Q: What is the target, and where does the binder sit on it?

A: It is Cmr5, a Clostridium protein associated with the CRISPR type III-B/RAMP module. The site spans a loop near its N-terminus and an adjoining helical surface, where hydrophobic side chains lie among arginines and lysines.

Q: Here is the target sequence: MDNKSRIIDLNRKRAITSYINLKRFLKDCNINDNNKKRMRSCCRKLPLLIKNNGLLNTLNFIKEKDNGKNEFSYLYSWIEDWLNRIEDDHGGDIIKKLVTLDNSGYYIYTKEAIQISIWYKRHAESMIAEAM

And here is the starting minibinder, of 94 residues: SKEEKRQKVIDEVEKMKAAGKSPEEIAAALLKALQDNEDDEDLIDFYMDALADILEAIKGERSKQEYADKFREAGLSAEDAEDLADIVYNIYNQ

Predicted complex (target, then binder):
């Protein structure tokens, strides 16, 4: 009801959440330099991948590369957790959710995924050095 | 310079700690700094980094409502306090 009086608007939530998530990934002792390089590359491409291929296809692609402990595991989890917040579906399976949505619902989720992915691209470019 | 901006943010946080400010009060101040400096990409990054460190330091040990109460006491509106508490609770999981 009173969302309009906030210092923390939705875009600032996206920015803070994505920053914390990427910072924790970079601090994980099980994440090597190649994982970091691939995370940077993935994040830079992510907004266009969603726009051009669609949210569901993008998530399936990431999940296929997810081995439980790599950059794709983190990236999939971040997008899933964020999108599950739209309807308070904590712990839900985002792919199962997306296949049940009508076109307008699917568009809302896709637009939101693009918005937060723009922050992941920005943060990855600033926080992860390009290889020399 | 970028390094001067980074040091500025570090000094601001250390000054607040030296003044006895709680982590919640420091987090509230960092949120306001993010808003006040939204046009400076370097300062935004450095304030976000400092905020992330503060939130990491206070994660766990409290319910979402307890975090919200503490942030409100630290000067955030009830709704901003709830939103920051939601961020801490959902990201850091108890």
């Amino acid at each position: 009801m009173d969302n309009k009086s906030r210092i923390i608007d939705l875009n600032r939530k996206r920015a803070i959440t994505s920053y914390i998530n990427l910072k924790r990934f970079l601090k994980d002792c099980n994440i090597n330099d190649n994982n970091k390089k691939r995370m940077r590359s993935c994040c830079r491409k992510l907004p266009l991948l969603i726009k051009n291929n669609g949210l569901l296809n993008t998530l399936n692609f990431i999940k296929e590369k997810d081995n439980g402990k790599n950059e794709f595991s983190y990236l999939y989890s971040w997008i899933e957790d964020w999108l599950n917040r739209i309807e308070d579906d904590h712990g839900g399976d985002i792919i199962k959710k997306l296949v049940t949505l009508d076109n307008s619902g699917y568009y809302i989720y896709t637009k939101e995924a693009i918005q937060i992915s723009i922050w992941y691209k920005r943060h990855a470019e600033s926080m992860i050095a390009e290889a020399m | 310079s970028k390094e001067e901006k980074r040091q500025k943010v570090i000094d601001e946080v250390e000054k607040m700690k030296a003044a006895g400010k709680s982590p919640e009060e420091i987090a509230a101040a960092l949120l306001k700094a993010l808003q006040d400096n939204e046009d400076d990409e370097d300062l935004i990054d450095f304030y976000m980094d400092a905020l992330a460190d503060i939130l990491e330091a206070i994660k766990g040990e409290r319910s979402k409502q307890e975090y919200a109460d503490k942030f409100r006491e630290a000067g955030l509106s009830a709704e901003d306090a709830e939103d920051l508490a939601d961020i801490v609770y959902n990201i850091y999981n108890q």

How certain are the comparisons?

A: The structures and the effects on binding are computed, not measured, and may be mistaken. Each mutant is made from the reference, the best binder so far, and compared with it.

Q: What does D80N do in the binder's helix 5?

A: Asp80 lies against target Arg6 and Ile7 and hydrogen-bonds to the backbone of Ile7 and Ile8. The replacement is predicted to be deleterious. The binder sits differently, and Asn80 has no lasting contact. A carboxylate probably holds this loop's backbone better than an amide does.

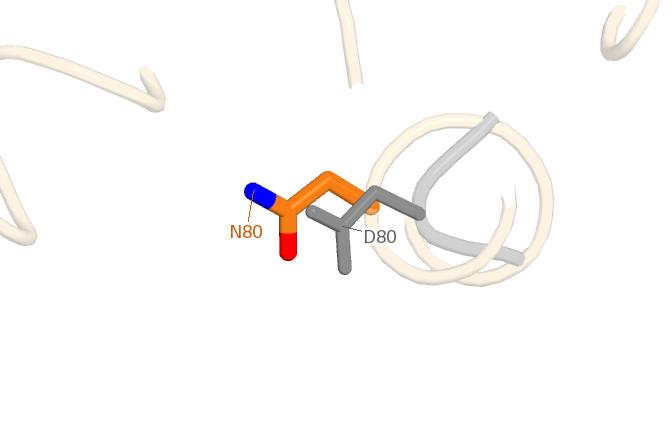
D80N is shown with the old binder laid onto the new pose, old side chain gray and new orange, with no target residue (blue in other close-ups) near enough to draw. Each close-up shows one of several predicted models, with close polar atoms joined by dashes; the text follows the consensus of the predictions, so the two can differ.

Q: And M48W, in helix 3?

A: Met48 nestles against target Ala15, Tyr19 and His123. Tryptophan is predicted to be strongly deleterious. No reliable complex emerges, perhaps because the rigid indole is too bulky for this patch.

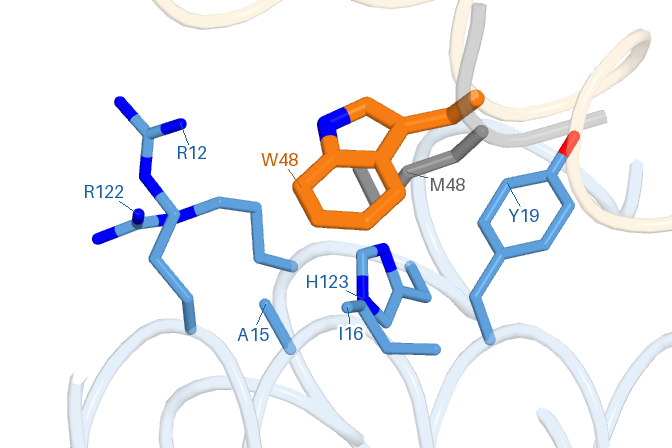
M48W is shown with target Arg12, Ala15, Ile16, Tyr19, Arg122 and His123.

Q: What about I44R, a turn earlier?

A: Ile44 only grazes target Arg122. This mutant is also predicted to be strongly deleterious, and it cannot be placed with confidence. Repulsion between the two arginines is a plausible cause.

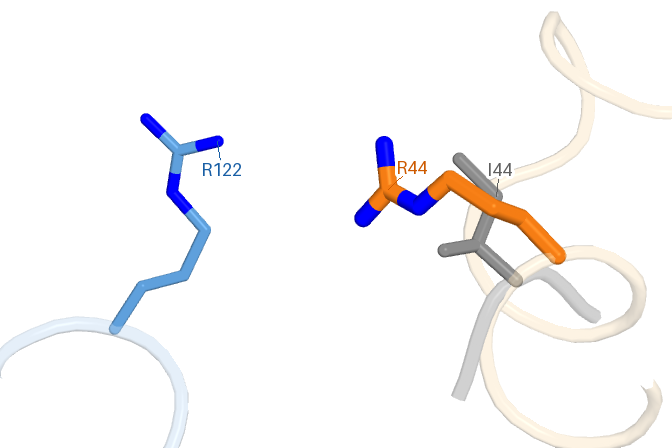
I44R is shown with target Arg122.

Q: How does L31E fare in helix 2?

A: Leu31 rests on target Ile8, and the prediction for glutamate is strongly deleterious. Glu31 pairs with target Arg12, while binder Glu38 and Glu79 lose their salt bridges to Arg12 and Arg6. A charge seems ill suited beside Ile8, and may compete with an existing pair.

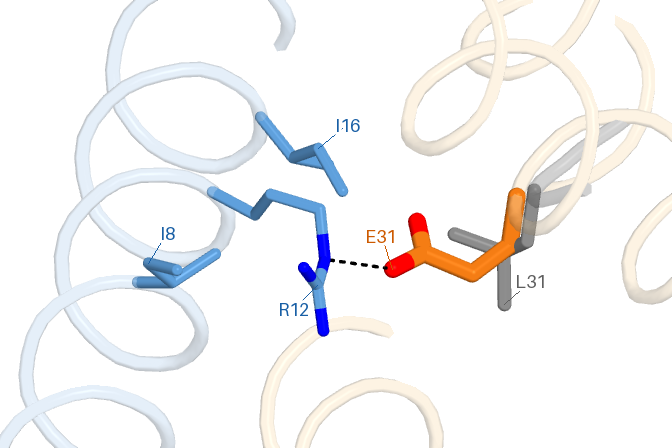
L31E is shown with target Ile8, Arg12 and Ile16.

Q: And L34I, in the same helix?

A: Leu34 brushes target Ile16. Its isomer is predicted to be strongly deleterious. Ile34 keeps that light touch and binder Leu-rich packing aside, Met48 gains contact with Ile16, so the contacts do not explain the result.

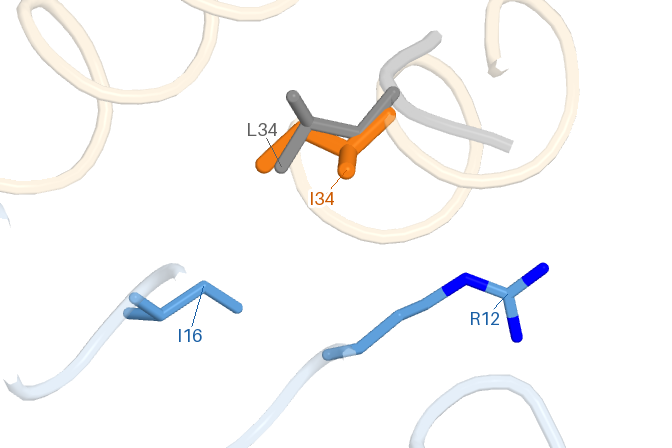
L34I is shown with target Arg12 and Ile16.

Q: What happens with D49E and D86T together?

A: Asp49, in helix 3, hydrogen-bonds to target Tyr19 and forms a salt bridge with Lys23. Asp86, in helix 5, pairs with target Arg85. The combination is predicted to be deleterious. Glu49 scarcely meets its two partners, Thr86 has none, and binder Met48 leaves target His123. Losing either salt bridge could be responsible.

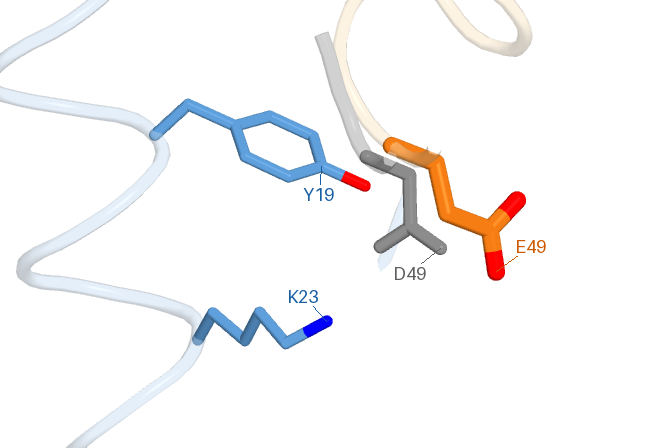
D49E is shown with target Tyr19 and Lys23.

Q: What about D45N, in helix 3?

A: Asp45 forms a salt bridge with target Arg122. The replacement is predicted to be beneficial, and this mutant becomes the reference. Asn45 lightly touches target Tyr19 and Ser126. Binder Glu56 gains a salt bridge to target Arg24, while Met48 loses target His123. The Arg122 pairing appears dispensable, and the gain may come from a shift in seating.

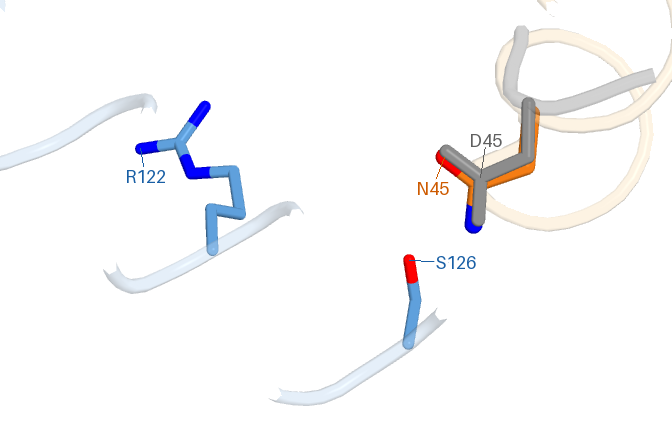
D45N is shown with target Arg122 and Ser126.

Q: And Q35L, in helix 2?

A: Gln35 leans on target Ile7. Leucine is predicted to be strongly deleterious, leaving no dependable binding arrangement. The polar amide may be needed beside the target's loop backbone.

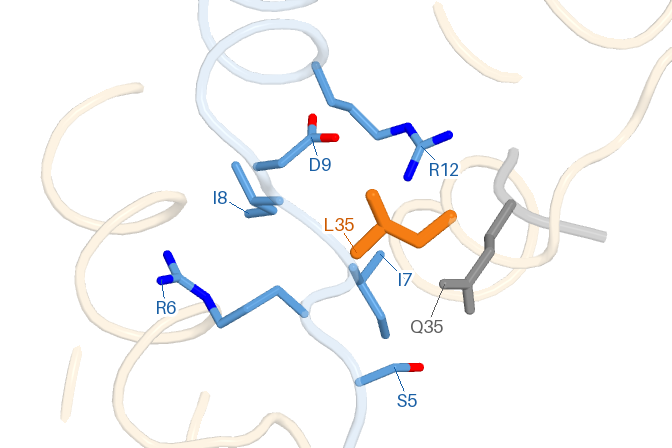
Q35L is laid onto the earlier design's pose, with target Ser5, Arg6, Ile7, Ile8, Asp9 and Arg12.

Q: What does M48L do?

A: In this reference, Met48 contacts target Ala15 and Tyr19. Leucine is predicted to be beneficial and is carried forward with Asn45. It keeps both contacts and adds target Ile16, although binder Leu31, Glu56 and Asp86 lose contacts with target Ile7, Arg24 and Lys13, respectively. A compact, branched hydrophobe probably fits better than flexible methionine or large tryptophan.

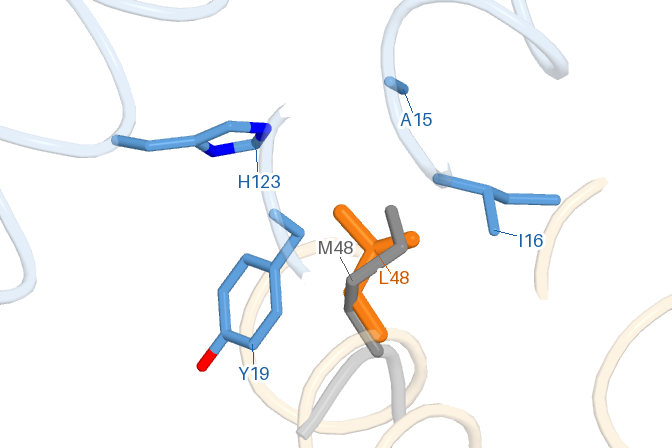
M48L is shown with target Ala15, Ile16, Tyr19 and His123.

Q: How about D86W with Y92E, both in helix 5?

A: Asp86 now just reaches target Arg85, and Tyr92 lies across target Ile20 and Arg24. The pair is predicted to be strongly deleterious, with no trustworthy placement. Added bulk, lost aromatic packing or both may be the cause.

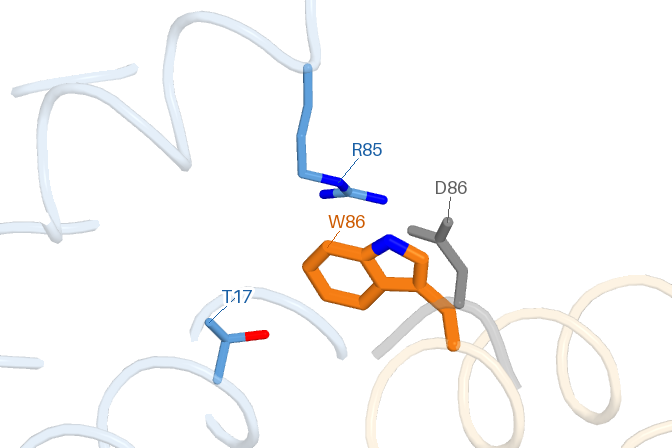
D86W is shown with target Thr17 and Arg85.

Q: And L31K with Y92K?

A: Leu31 touches target Ile8, and Tyr92 covers target Ile20 and Arg24. Again the prediction is strongly deleterious, and the complex is uncertain. Lysines may be repelled by this basic surface, though their separate effects are unknown.

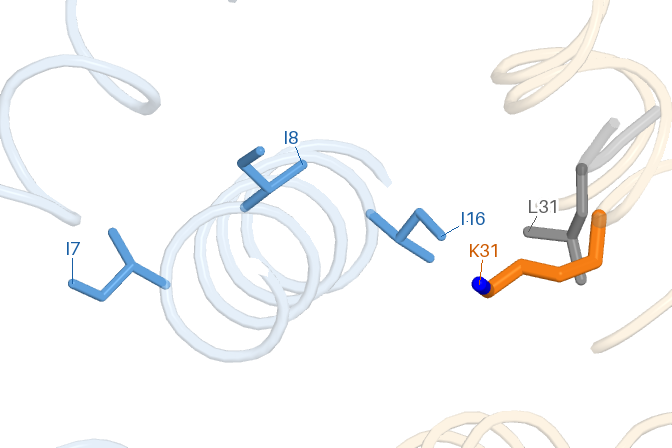
L31K is shown with target Ile7, Ile8 and Ile16.

Q: What does N90D do in helix 5?

A: Asn90 skims target Arg85. Aspartate is predicted to be neutral, so the reference stands. Asp90 finds no steady partner, suggesting that this position contributes little.

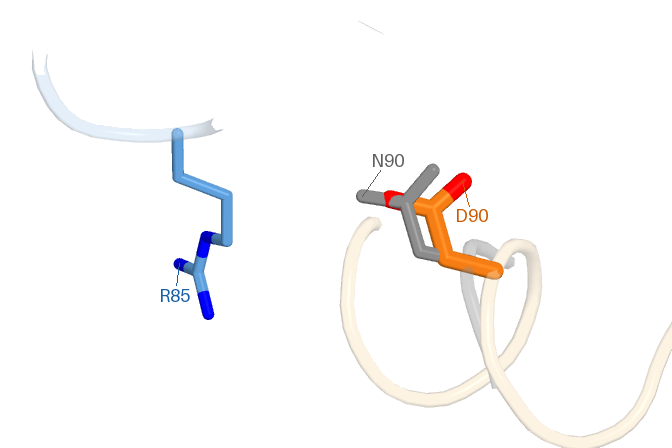
N90D is shown with target Arg85.

Q: What about L31A with A33G, in helix 2?

A: Leu31 sits against target Ile8, while Ala33 has no regular target contact. Together the replacements are predicted to be beneficial, and both enter the reference. Ala31 grazes target Ile7 and Ile8, and Gly33 stays out of contact. Binder Leu34 now presses on target Arg12 and Ile16, and Glu79 gains a backbone hydrogen bond with target Arg6. A small, nonpolar residue at 31 may let the helix settle closer, but neither replacement can be credited alone.

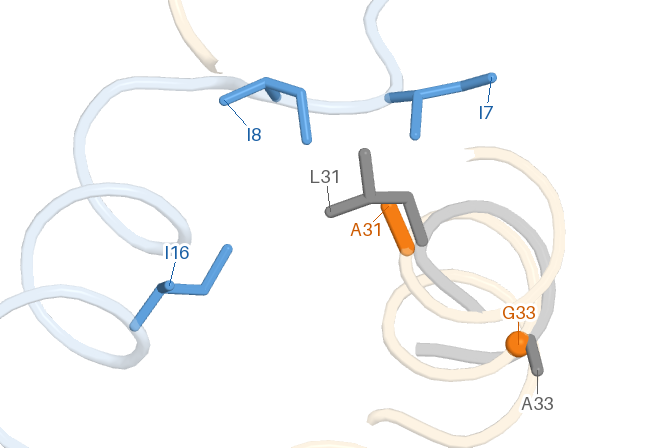
L31A and A33G are shown with target Ile7, Ile8 and Ile16.

Q: How does D80S fare?

A: Asp80 now lies along target Arg6, Ile7 and Ile8, with a salt bridge to the arginine and hydrogen bonds to the isoleucines' backbone. Serine is predicted to be strongly deleterious. As with asparagine, the contacts vanish and the binder shifts, which suggests that the aspartate anchors the loop.

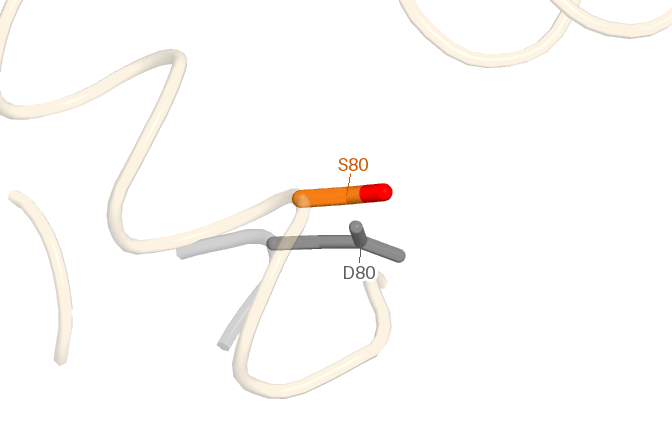
D80S is shown with the old binder laid onto the new pose and no target residue near enough to draw.

Q: And D49L?

A: Asp49 packs against and hydrogen-bonds to target Tyr19, and pairs with Lys23. This mutant is predicted to be deleterious. Leu49 retains only the packing. Helix 2 contacts also rearrange, with binder Gln35 losing a hydrogen bond to the backbone of target Arg6. Packing alone probably cannot replace the aspartate's polar bonds.

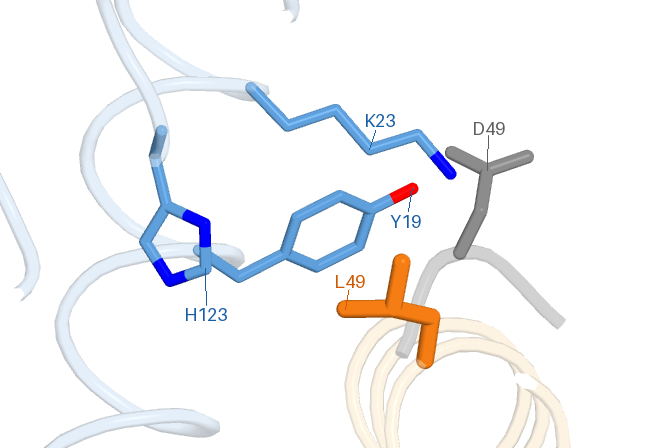
D49L is shown with target Tyr19, Lys23 and His123.

Q: What happens with L55P and E79W?

A: Leu55, in helix 3, brushes target Ile16 and Ile20. Glu79, in helix 5, meets target Arg6 through packing and a backbone hydrogen bond. The predicted effect is strongly deleterious. Pro55 loses contact, and Trp79 rests on Arg6 without the bond. Proline may distort its helix, but losing an acid beside Arg6 could also matter.

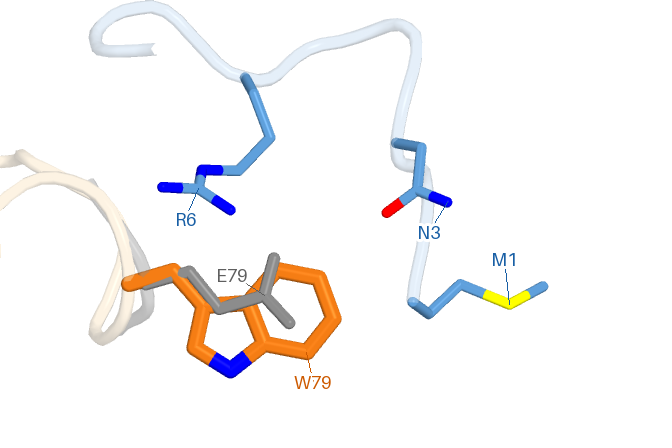
E79W is shown with target Met1, Asn3 and Arg6.

Q: What about L51M, in helix 3?

A: Leu51 contacts target Ile16. Methionine is predicted to be neutral and is not kept. It makes the same contact, so either hydrophobe seems adequate. Elsewhere, binder Ile44 gains target Trp119, while Lys32 and Leu34 lose target Ile7 and Arg12.

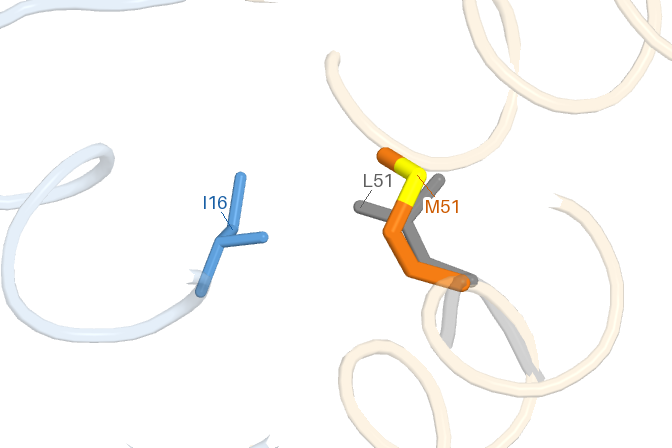
L51M is shown with target Ile16.

Q: And A31N with L48A?

A: Ala31 lightly touches target Ile7 and Ile8, and Leu48 fits against target Ala15, Ile16 and Tyr19. The mutant is predicted to be strongly deleterious, with no convincing complex. Ala48 may leave a gap and Asn31 may be too polar for its neighbours, but the effects cannot be separated.

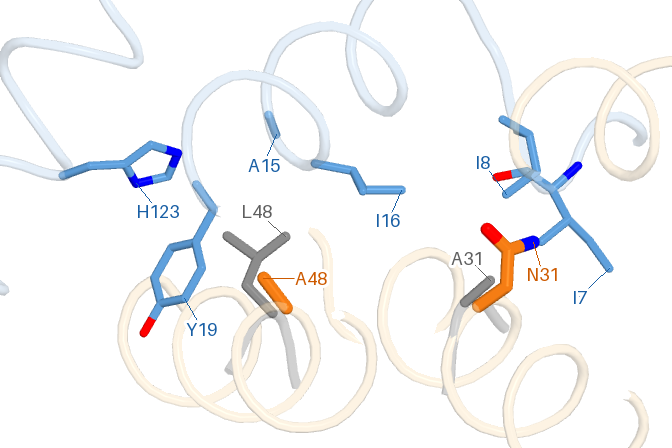
L48A and A31N are laid onto the earlier design's pose, with target Ile7, Ile8, Ala15, Ile16, Tyr19 and His123.

Q: Which design is best overall?

A: The one carrying L31A, A33G, D45N and M48L, a set predicted to be strongly beneficial relative to the start. Its interface is modelled with confidence, and its sequence is: SKEEKRQKVIDEVEKMKAAGKSPEEIAAALAKGLQDNEDDEDLINFYLDALADILEAIKGERSKQEYADKFREAGLSAEDAEDLADIVYNIYNQ

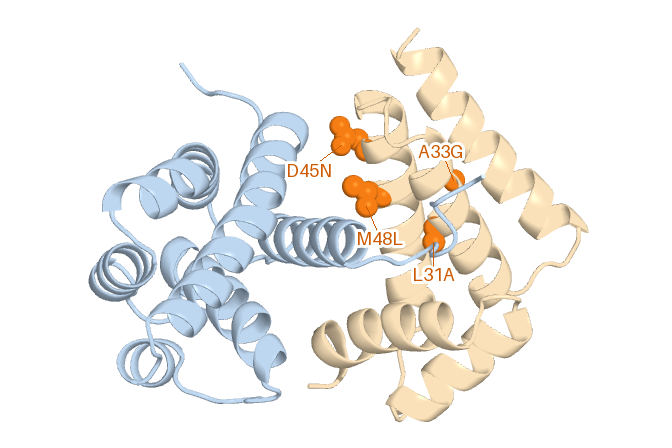
The whole final complex is shown with the target pale blue, the binder pale orange and side chains that differ from the start as orange spheres.

Q: What does this target want from a binder?

A: The predictions favor a hydrophobic centre edged with acids. Binder Leu34, Leu48, Leu51 and Ile87 gather around target Ile16, while Ile91 and Tyr92 extend the packing toward target Arg24. Leucine is preferred at 34 and 48, and methionine also serves at 51. Position 31 appears to suit a nonpolar residue, with alanine doing best when accompanied by Gly33.

At the edges, the models favor Asp80 and Gln35 against the target's N-terminal loop, and Asp49 against target Tyr19 and Lys23. Binder Glu38, Asp53, Asp83 and Asp86 add salt bridges. Not every acid helps, since asparagine is preferred at 45 and aspartate adds nothing at 90.

The predictions argue against removing the charge at 49 or 80, or placing leucine at 35, tryptophan at 48, glutamate at 31 or arginine at 44. Lysines at 31 and 92, alanine at 48 and proline at 55 also look unfavorable, though that evidence comes only from paired replacements.